Nanobody design against a Prevotellaceae DUF306 protein

The target is a DUF306 domain-containing protein from Prevotellaceae, possibly one domain of the full protein.

Target sequence: MKKLFMPMCFAAVLTFFSACGTTGKALSSLDALNGEWKITQVEGQNLTAQPGEKEAFMGFDVKENRLYGCTGCNNLLGGLQADAKKHTISFGQTGSTRMMCENMETEQKVLGAMAKVEKYEISANGVMLLKAADGTTVMTLQKK

Starting binder, a 112-residue nanobody: EVQLVESGGGLVQAGGSLRLSCVASGITIENDLMAWYRQPPGNERDWVATILNELTEYADSVKGRFTVSRDNAKNTLYLQMNSLEPEDTATYYCWDEQYDIWGQGTLVTVSS

Structure prediction before any mutation:
Amino acid sequence: MKKLFMPMCFAAVLTFFSACGTTGKALSSLDALNGEWKITQVEGQNLTAQPGEKEAFMGFDVKENRLYGCTGCNNLLGGLQADAKKHTISFGQTGSTRMMCENMETEQKVLGAMAKVEKYEISANGVMLLKAADGTTVMTLQKK
Amino acid sequence: EVQLVESGGGLVQAGGSLRLSCVASGITIENDLMAWYRQPPGNERDWVATILNELTEYADSVKGRFTVSRDNAKNTLYLQMNSLEPEDTATYYCWDEQYDIWGQGTLVTVSS
């Protein structure tokens, strides 16, 4: 016989975690997403700043539904659509400036990964994971 | 033919204002990412401002002084330049990301 009813009684309490339910409250709030986030990893690889590169970062302005930032070379601008309950995020139409830098590798990695992003998770230590639809982490960010 | 044509440049004293226009023909710019760049005499072309729909971003050197805007009915991009400084002297170019096209530029000279 399954012990589901003992786990279900505790699981109903624990699953709803509604008393610990900052999850429900946090899911309705985008404040944790707001601000500037340094890009530290793309598709499992650390970003190491190269000579002449700018800091790669993503800025989320949740009040204005705006993505801004830097790819390491060019400046980003785009939309921002996020749902704190579903932990979904998308950038809609985006674009970047057109400058040539000595090294374009970081920009290419960042732009490629951004196209895959559909979900986000924020941890207590100011780390954000941006994830593809299948849950694969495509970018790791650190709050600035 | 697809063209961007800038106008509105000229000579202005420091502290003054100018409004640049970039009229597009052969395309509709309404949903395009567009930008203003400038090339100071003897220097490389620098980014000034970007617009995408209602979203804008500016180079640090022009924030609070310059405003980019778009009039979709006139198919025209604008750059309002206030509190001009001699360092703003440059040829100003508009650019459309979708078509990767540039205008021919309009010269702005700011005298001290």

The site is a stretch of target strands carrying Arg66, Asn75, Leu77, Gly78, Gly95 and Ser96, with Gln93, Thr97 and Arg98 in adjoining loops. Numbering runs sequentially along each chain, without an antibody scheme. All structures and binding effects here are computed, and would take experiments to confirm.

Candidate 1. N31L swaps the binder's CDR1 Asn31, whose hydrogen bond to target Gln93 involves backbone. Its predicted effect on binding is a probable wash, so the working design stays. Leu31 keeps that bond, and binder Tyr37 and Asp100 gain packing on target Met99 and Arg98, respectively. This side chain seems to contribute little.

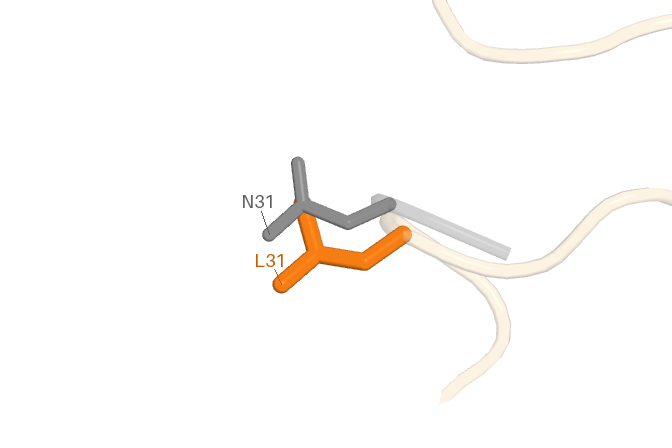
N31L, with the old side chain gray and the new one orange; target residues are blue in close-ups, but none is near enough to appear here. Dashes in these pictures mark polar contacts in a single prediction; the discussion ignores those that don't recur across predictions.

Candidate 2. L52F puts an aromatic ring in place of CDR2 Leu52, which packs against target Leu77 and Gln93. All told, the variant is predicted to bind more weakly, and it is dropped. No reliable bound arrangement emerges, so contacts cannot explain why.

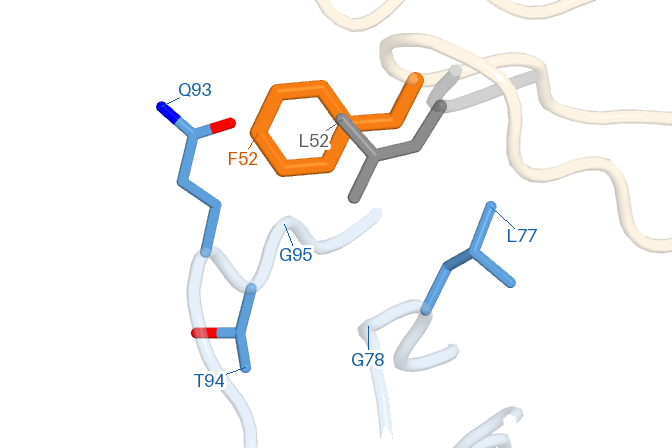
L52F beside target Leu77, Gln93 and Thr94.

Candidate 3. T50I swaps CDR2 Thr50, which rests on target Leu77. In silico, it should raise affinity, and it enters the working design. Ile50 touches the same residue. Trading a hydroxyl for more hydrocarbon probably makes a better partner for the nonpolar leucine.

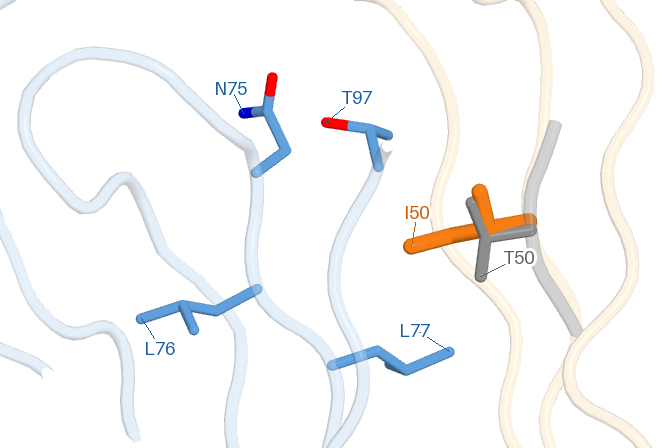
T50I beside target Asn75, Leu77 and Thr97.

Candidate 4. L33F swaps CDR1 Leu33, which packs only on target Gly95. With it in the binder, predicted affinity rises sharply, and the swap is kept. Phe33 spans target Leu77, Gly95, Ser96 and Thr97, while binder framework Trp47 picks up target Met99. Glycine has no side chain, so it likely leaves an open surface that a flat ring covers well.

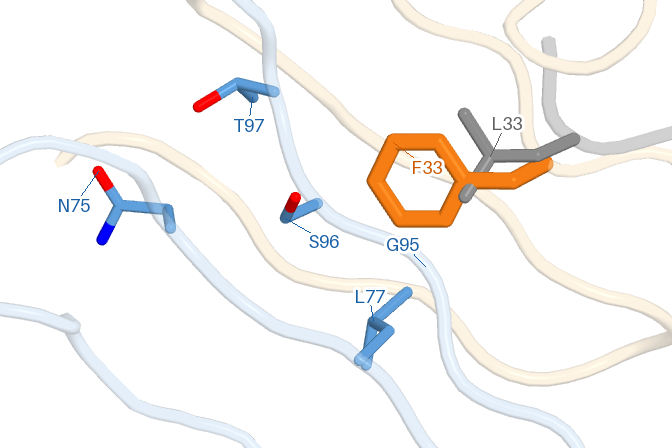
L33F beside target Leu77, Gly95, Ser96 and Thr97.

Candidate 5. L52Y swaps binder Leu52, which now packs on target Leu77, Gln93 and Thr94. It would seem to leave predicted affinity lower, and leucine stays. Tyr52 keeps those contacts and hydrogen-bonds to Gln93, but binder Asn31 and Asn53 both lose their bonds to that glutamine. The new bond apparently does not repay the disturbance.

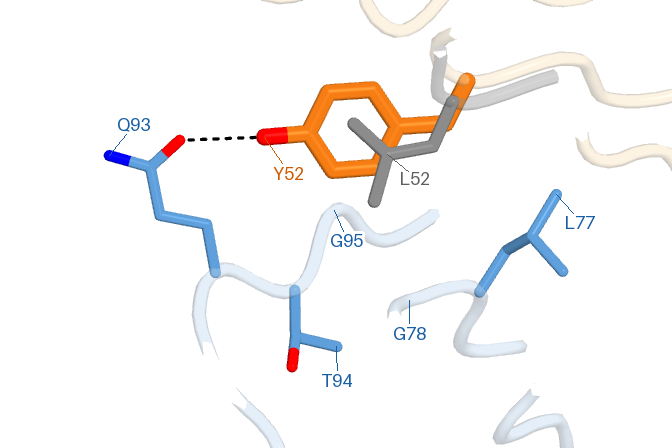
L52Y beside target Leu77, Gln93 and Thr94.

Candidate 6. L52F is tried with Ile50 and Phe33 in place, replacing the leucine that lies against target Leu77, Gln93 and Thr94. Compared with the working design, it produces looser modelled binding and is set aside. Phe52 adds target Gly95 to those contacts, yet the same Asn31 and Asn53 bonds disappear. That points to the ring, rather than tyrosine's hydroxyl, as the likely difficulty.

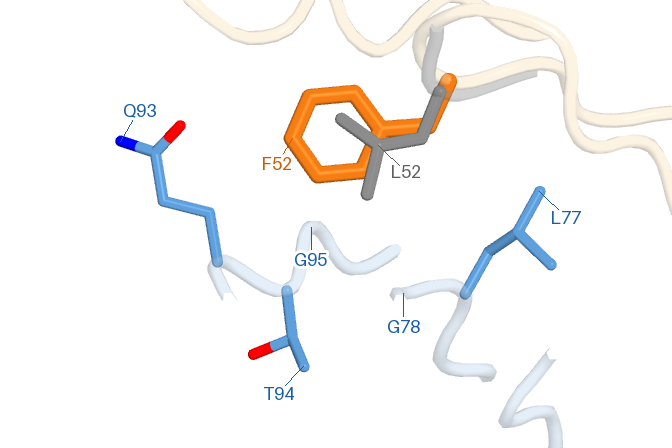
L52F beside target Leu77, Gln93, Thr94 and Gly95.

Candidate 7. L52N offers target Leu77, Gln93 and Thr94 a polar side chain of roughly leucine's size. The prediction is a probable impairment, and the swap is not kept. Asn52 makes backbone hydrogen bonds with Leu77 and Gln93 but packs only on Leu77, and binder Asn31 loses its bond. Polar contacts seem a poor substitute for leucine's packing.

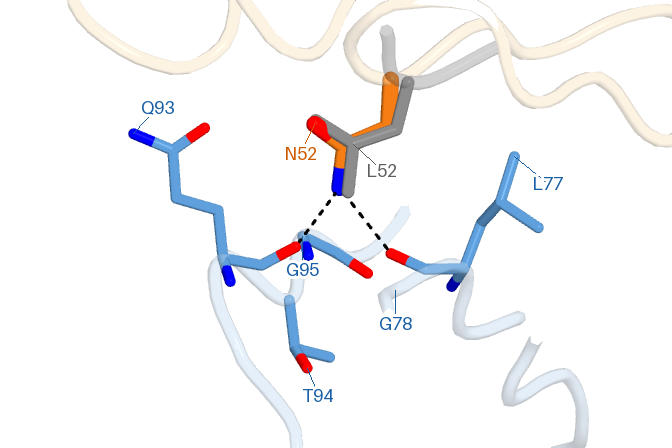
L52N beside target Leu77, Gly78 and Gln93.

Candidate 8. D100P swaps CDR3 Asp100, which packs on target Arg98 and forms a salt bridge with it. Overall, the variant is expected to bind more weakly, so aspartate stays. Pro100 retains the packing but cannot pair with the charge, and binder Trp47 loses target Met99. The missing salt bridge is the likely cost, though proline may also constrain the loop.

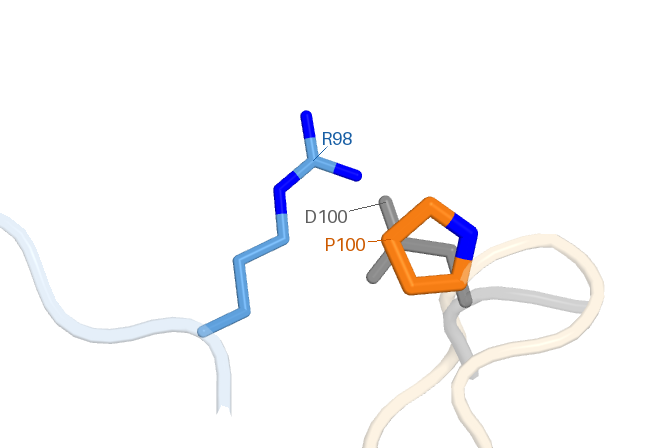
D100P beside target Arg98.

Candidate 9. L55W enlarges CDR2 Leu55, which packs on target Arg66 and Leu77. By computation it should raise affinity, and it joins the working design. Trp55 leaves Leu77, covers target Asn65, Arg66, Gly78 and Gly79, and hydrogen-bonds to the backbone of target Glu64. Binder Glu97 gains target Gly95, while binder Asn53 loses its Gln93 bond. The broad indole probably suits the exposed glycine pair, with its NH adding a polar anchor.

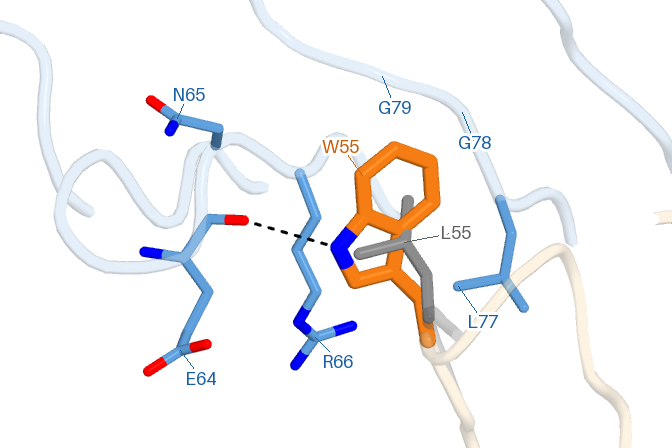
L55W beside target Glu64, Asn65, Arg66, Gly78 and Gly79.

Candidate 10. L52A trims binder Leu52, still against target Leu77, Gln93 and Thr94, to a methyl group. Predicted affinity falls steeply, and the working design is unchanged. Ala52 reaches only Leu77. Binder Trp55 gains contact with that leucine, but binder Glu57 loses it, and the Asn31 bond and Ile50's contact with target Asn75 also go. Alanine probably leaves a gap that unsettles its neighbors.

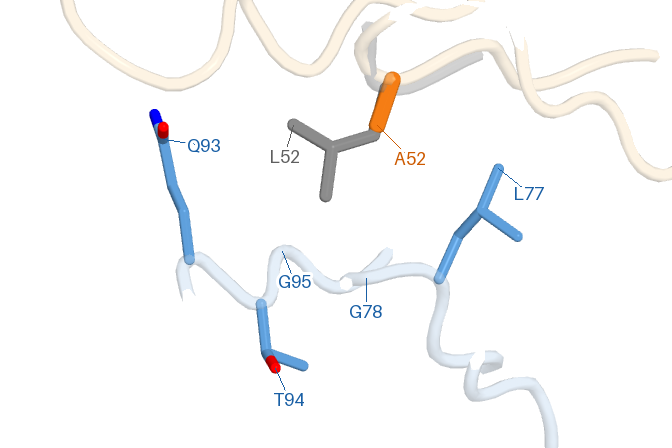
L52A beside target Leu77, Gln93 and Thr94.

Candidate 11. F33L replaces the binder's ring lying across target Leu77, Gly95, Ser96 and Thr97. It appears to leave computed affinity much lower, so Phe33 stays. Leu33 touches only Gly95 and Ser96, and binder Ile50 shifts from target Asn75 to Thr97. As candidate 4 suggests, hydrophobicity without the ring's reach is not enough here.

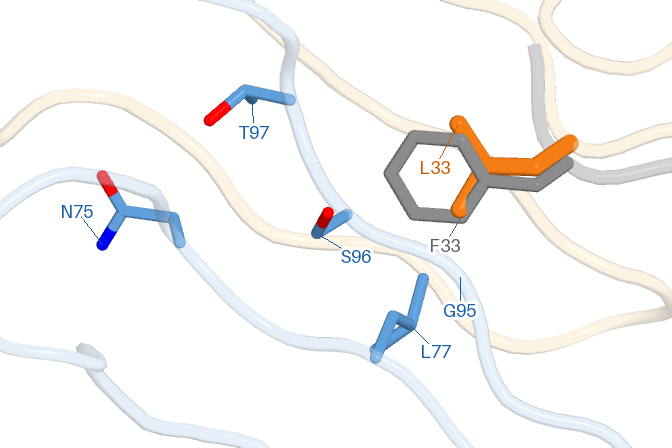
F33L beside target Leu77, Gly95, Ser96 and Thr97.

Candidate 12. W95Y swaps CDR3 Trp95, which packs on target Thr97 and Arg98. Against the working design it gives looser predicted binding and is dropped. Tyr95 keeps its packing on Arg98 and adds a hydrogen bond to it, but loses Thr97. The larger ring's coverage seems worth more than that bond.

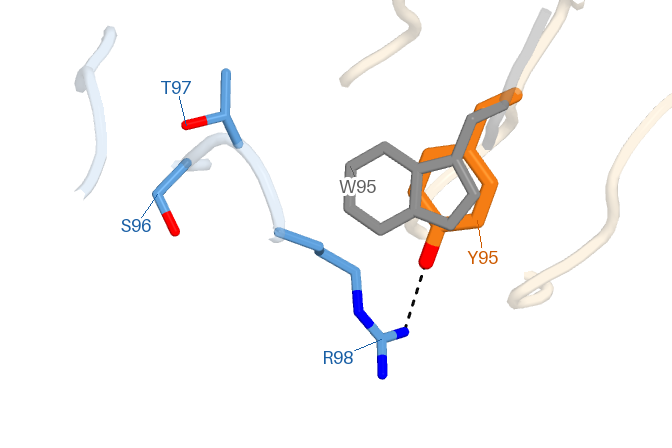
W95Y beside target Ser96, Thr97 and Arg98.

Candidate 13. L52T puts a short, branched, polar residue where binder Leu52 meets target Leu77, Gln93 and Thr94. The prediction is a probable impairment, and a large one, so leucine remains. The model finds no dependable placement for this variant. Threonine may be too short, like alanine, but there are no contacts to confirm it.

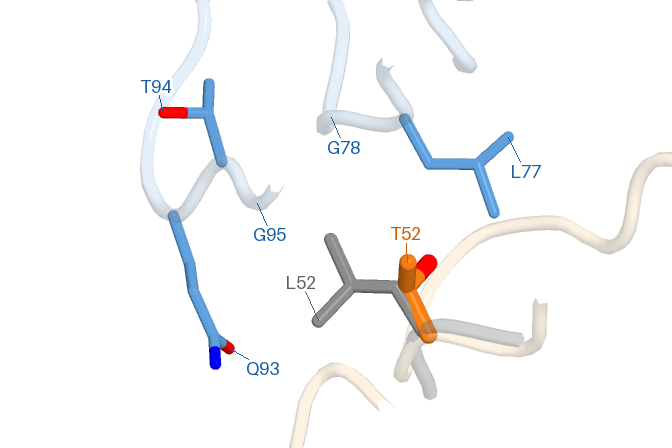
L52T laid onto the earlier design's pose, beside target Leu77, Gln93 and Thr94.

Candidate 14. I50D introduces a negative charge at binder Ile50, which packs on target Asn75 and Leu77. On balance, the variant is predicted to bind far more weakly and is discarded. Asp50 only grazes target Leu77 and Thr97. Binder Trp47 loses its hydrogen bond to Asn75, and binder Glu57 loses both its salt bridge to target Arg66 and its packing on target Tyr68. A short, charged side chain probably suits this nonpolar spot badly.

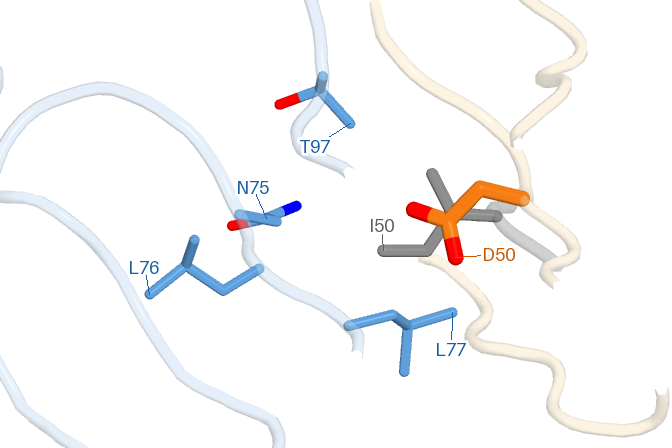
I50D beside target Asn75, Leu77 and Thr97.

Candidate 15. I50T sets threonine in place of the isoleucine against target Asn75 and Leu77. In silico, it should lower affinity greatly, and Ile50 stays. Thr50 makes only glancing contact with target Leu77 and Thr97, and binder Trp47 again loses its Asn75 bond. Since threonine is uncharged, lost nonpolar bulk may explain much of the decline with both swaps.

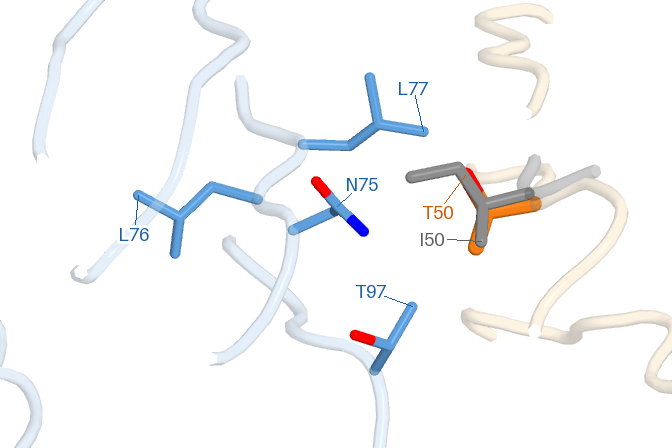
I50T beside target Asn75, Leu77 and Thr97.

Candidate 16. F33E puts a carboxylate where binder Phe33 covers target Leu77, Gly95, Ser96 and Thr97. Expected affinity falls sharply, and the swap is not carried forward. Glu33 hydrogen-bonds to the Ser96 backbone but packs only on Gly95. Binder Asn53 regains its bond to target Gln93, while binder Asn31 and Trp55 lose their hydrogen bonds. Like leucine, glutamate apparently cannot replace the ring's broad surface.

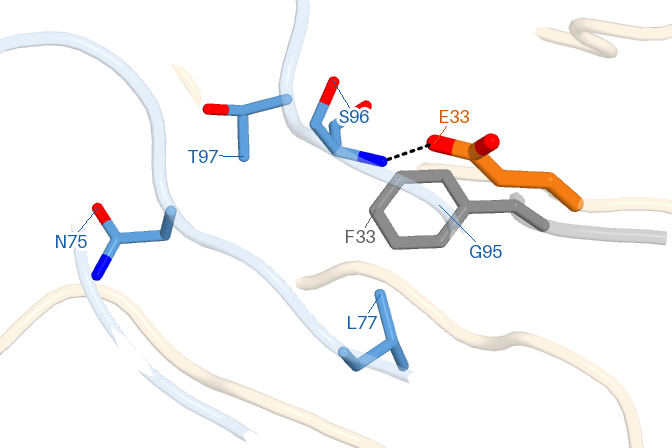
F33E beside target Leu77, Gly95, Ser96 and Thr97.

The best design overall is candidate 9, carrying L33F/T50I/L55W. It is predicted to bind far better than the starting nanobody, and its interface is modelled with confidence.

Final sequence: EVQLVESGGGLVQAGGSLRLSCVASGITIENDFMAWYRQPPGNERDWVAIILNEWTEYADSVKGRFTVSRDNAKNTLYLQMNSLEPEDTATYYCWDEQYDIWGQGTLVTVSS

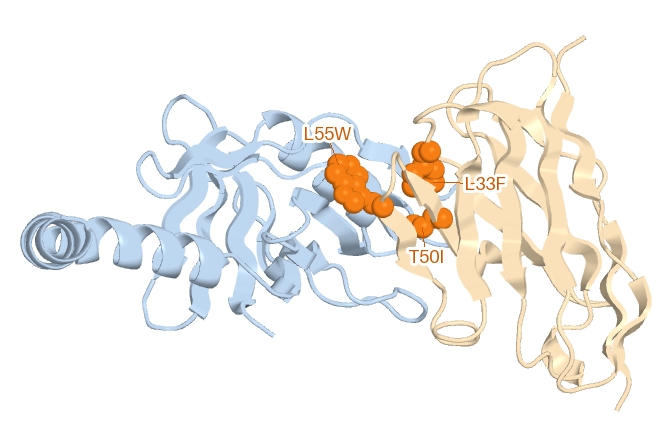
The whole final complex, with the target pale blue, the binder pale orange and the side chains that differ from the start as orange spheres.

For this target, the predictions favor nonpolar packing around Leu77 and broad rings over the strand glycines. On the binder, that means Phe33 over target Gly95, Ile50 against target Asn75 and Leu77, and Trp55 over target Gly78 and Gly79. Binder position 52 favors leucine over every larger, smaller or more polar residue tried.

Around target Arg98, the predictions favor binder Trp95 for packing and Asp100 for a salt bridge. Binder Tyr37, Trp47, Glu57 and Glu97 also make interface contacts but are untested, while position 31 tolerates leucine. The swaps to avoid, by these predictions, are smaller or charged residues at binder positions 33 and 50, rings at 52, and those that trade packing for a new hydrogen bond.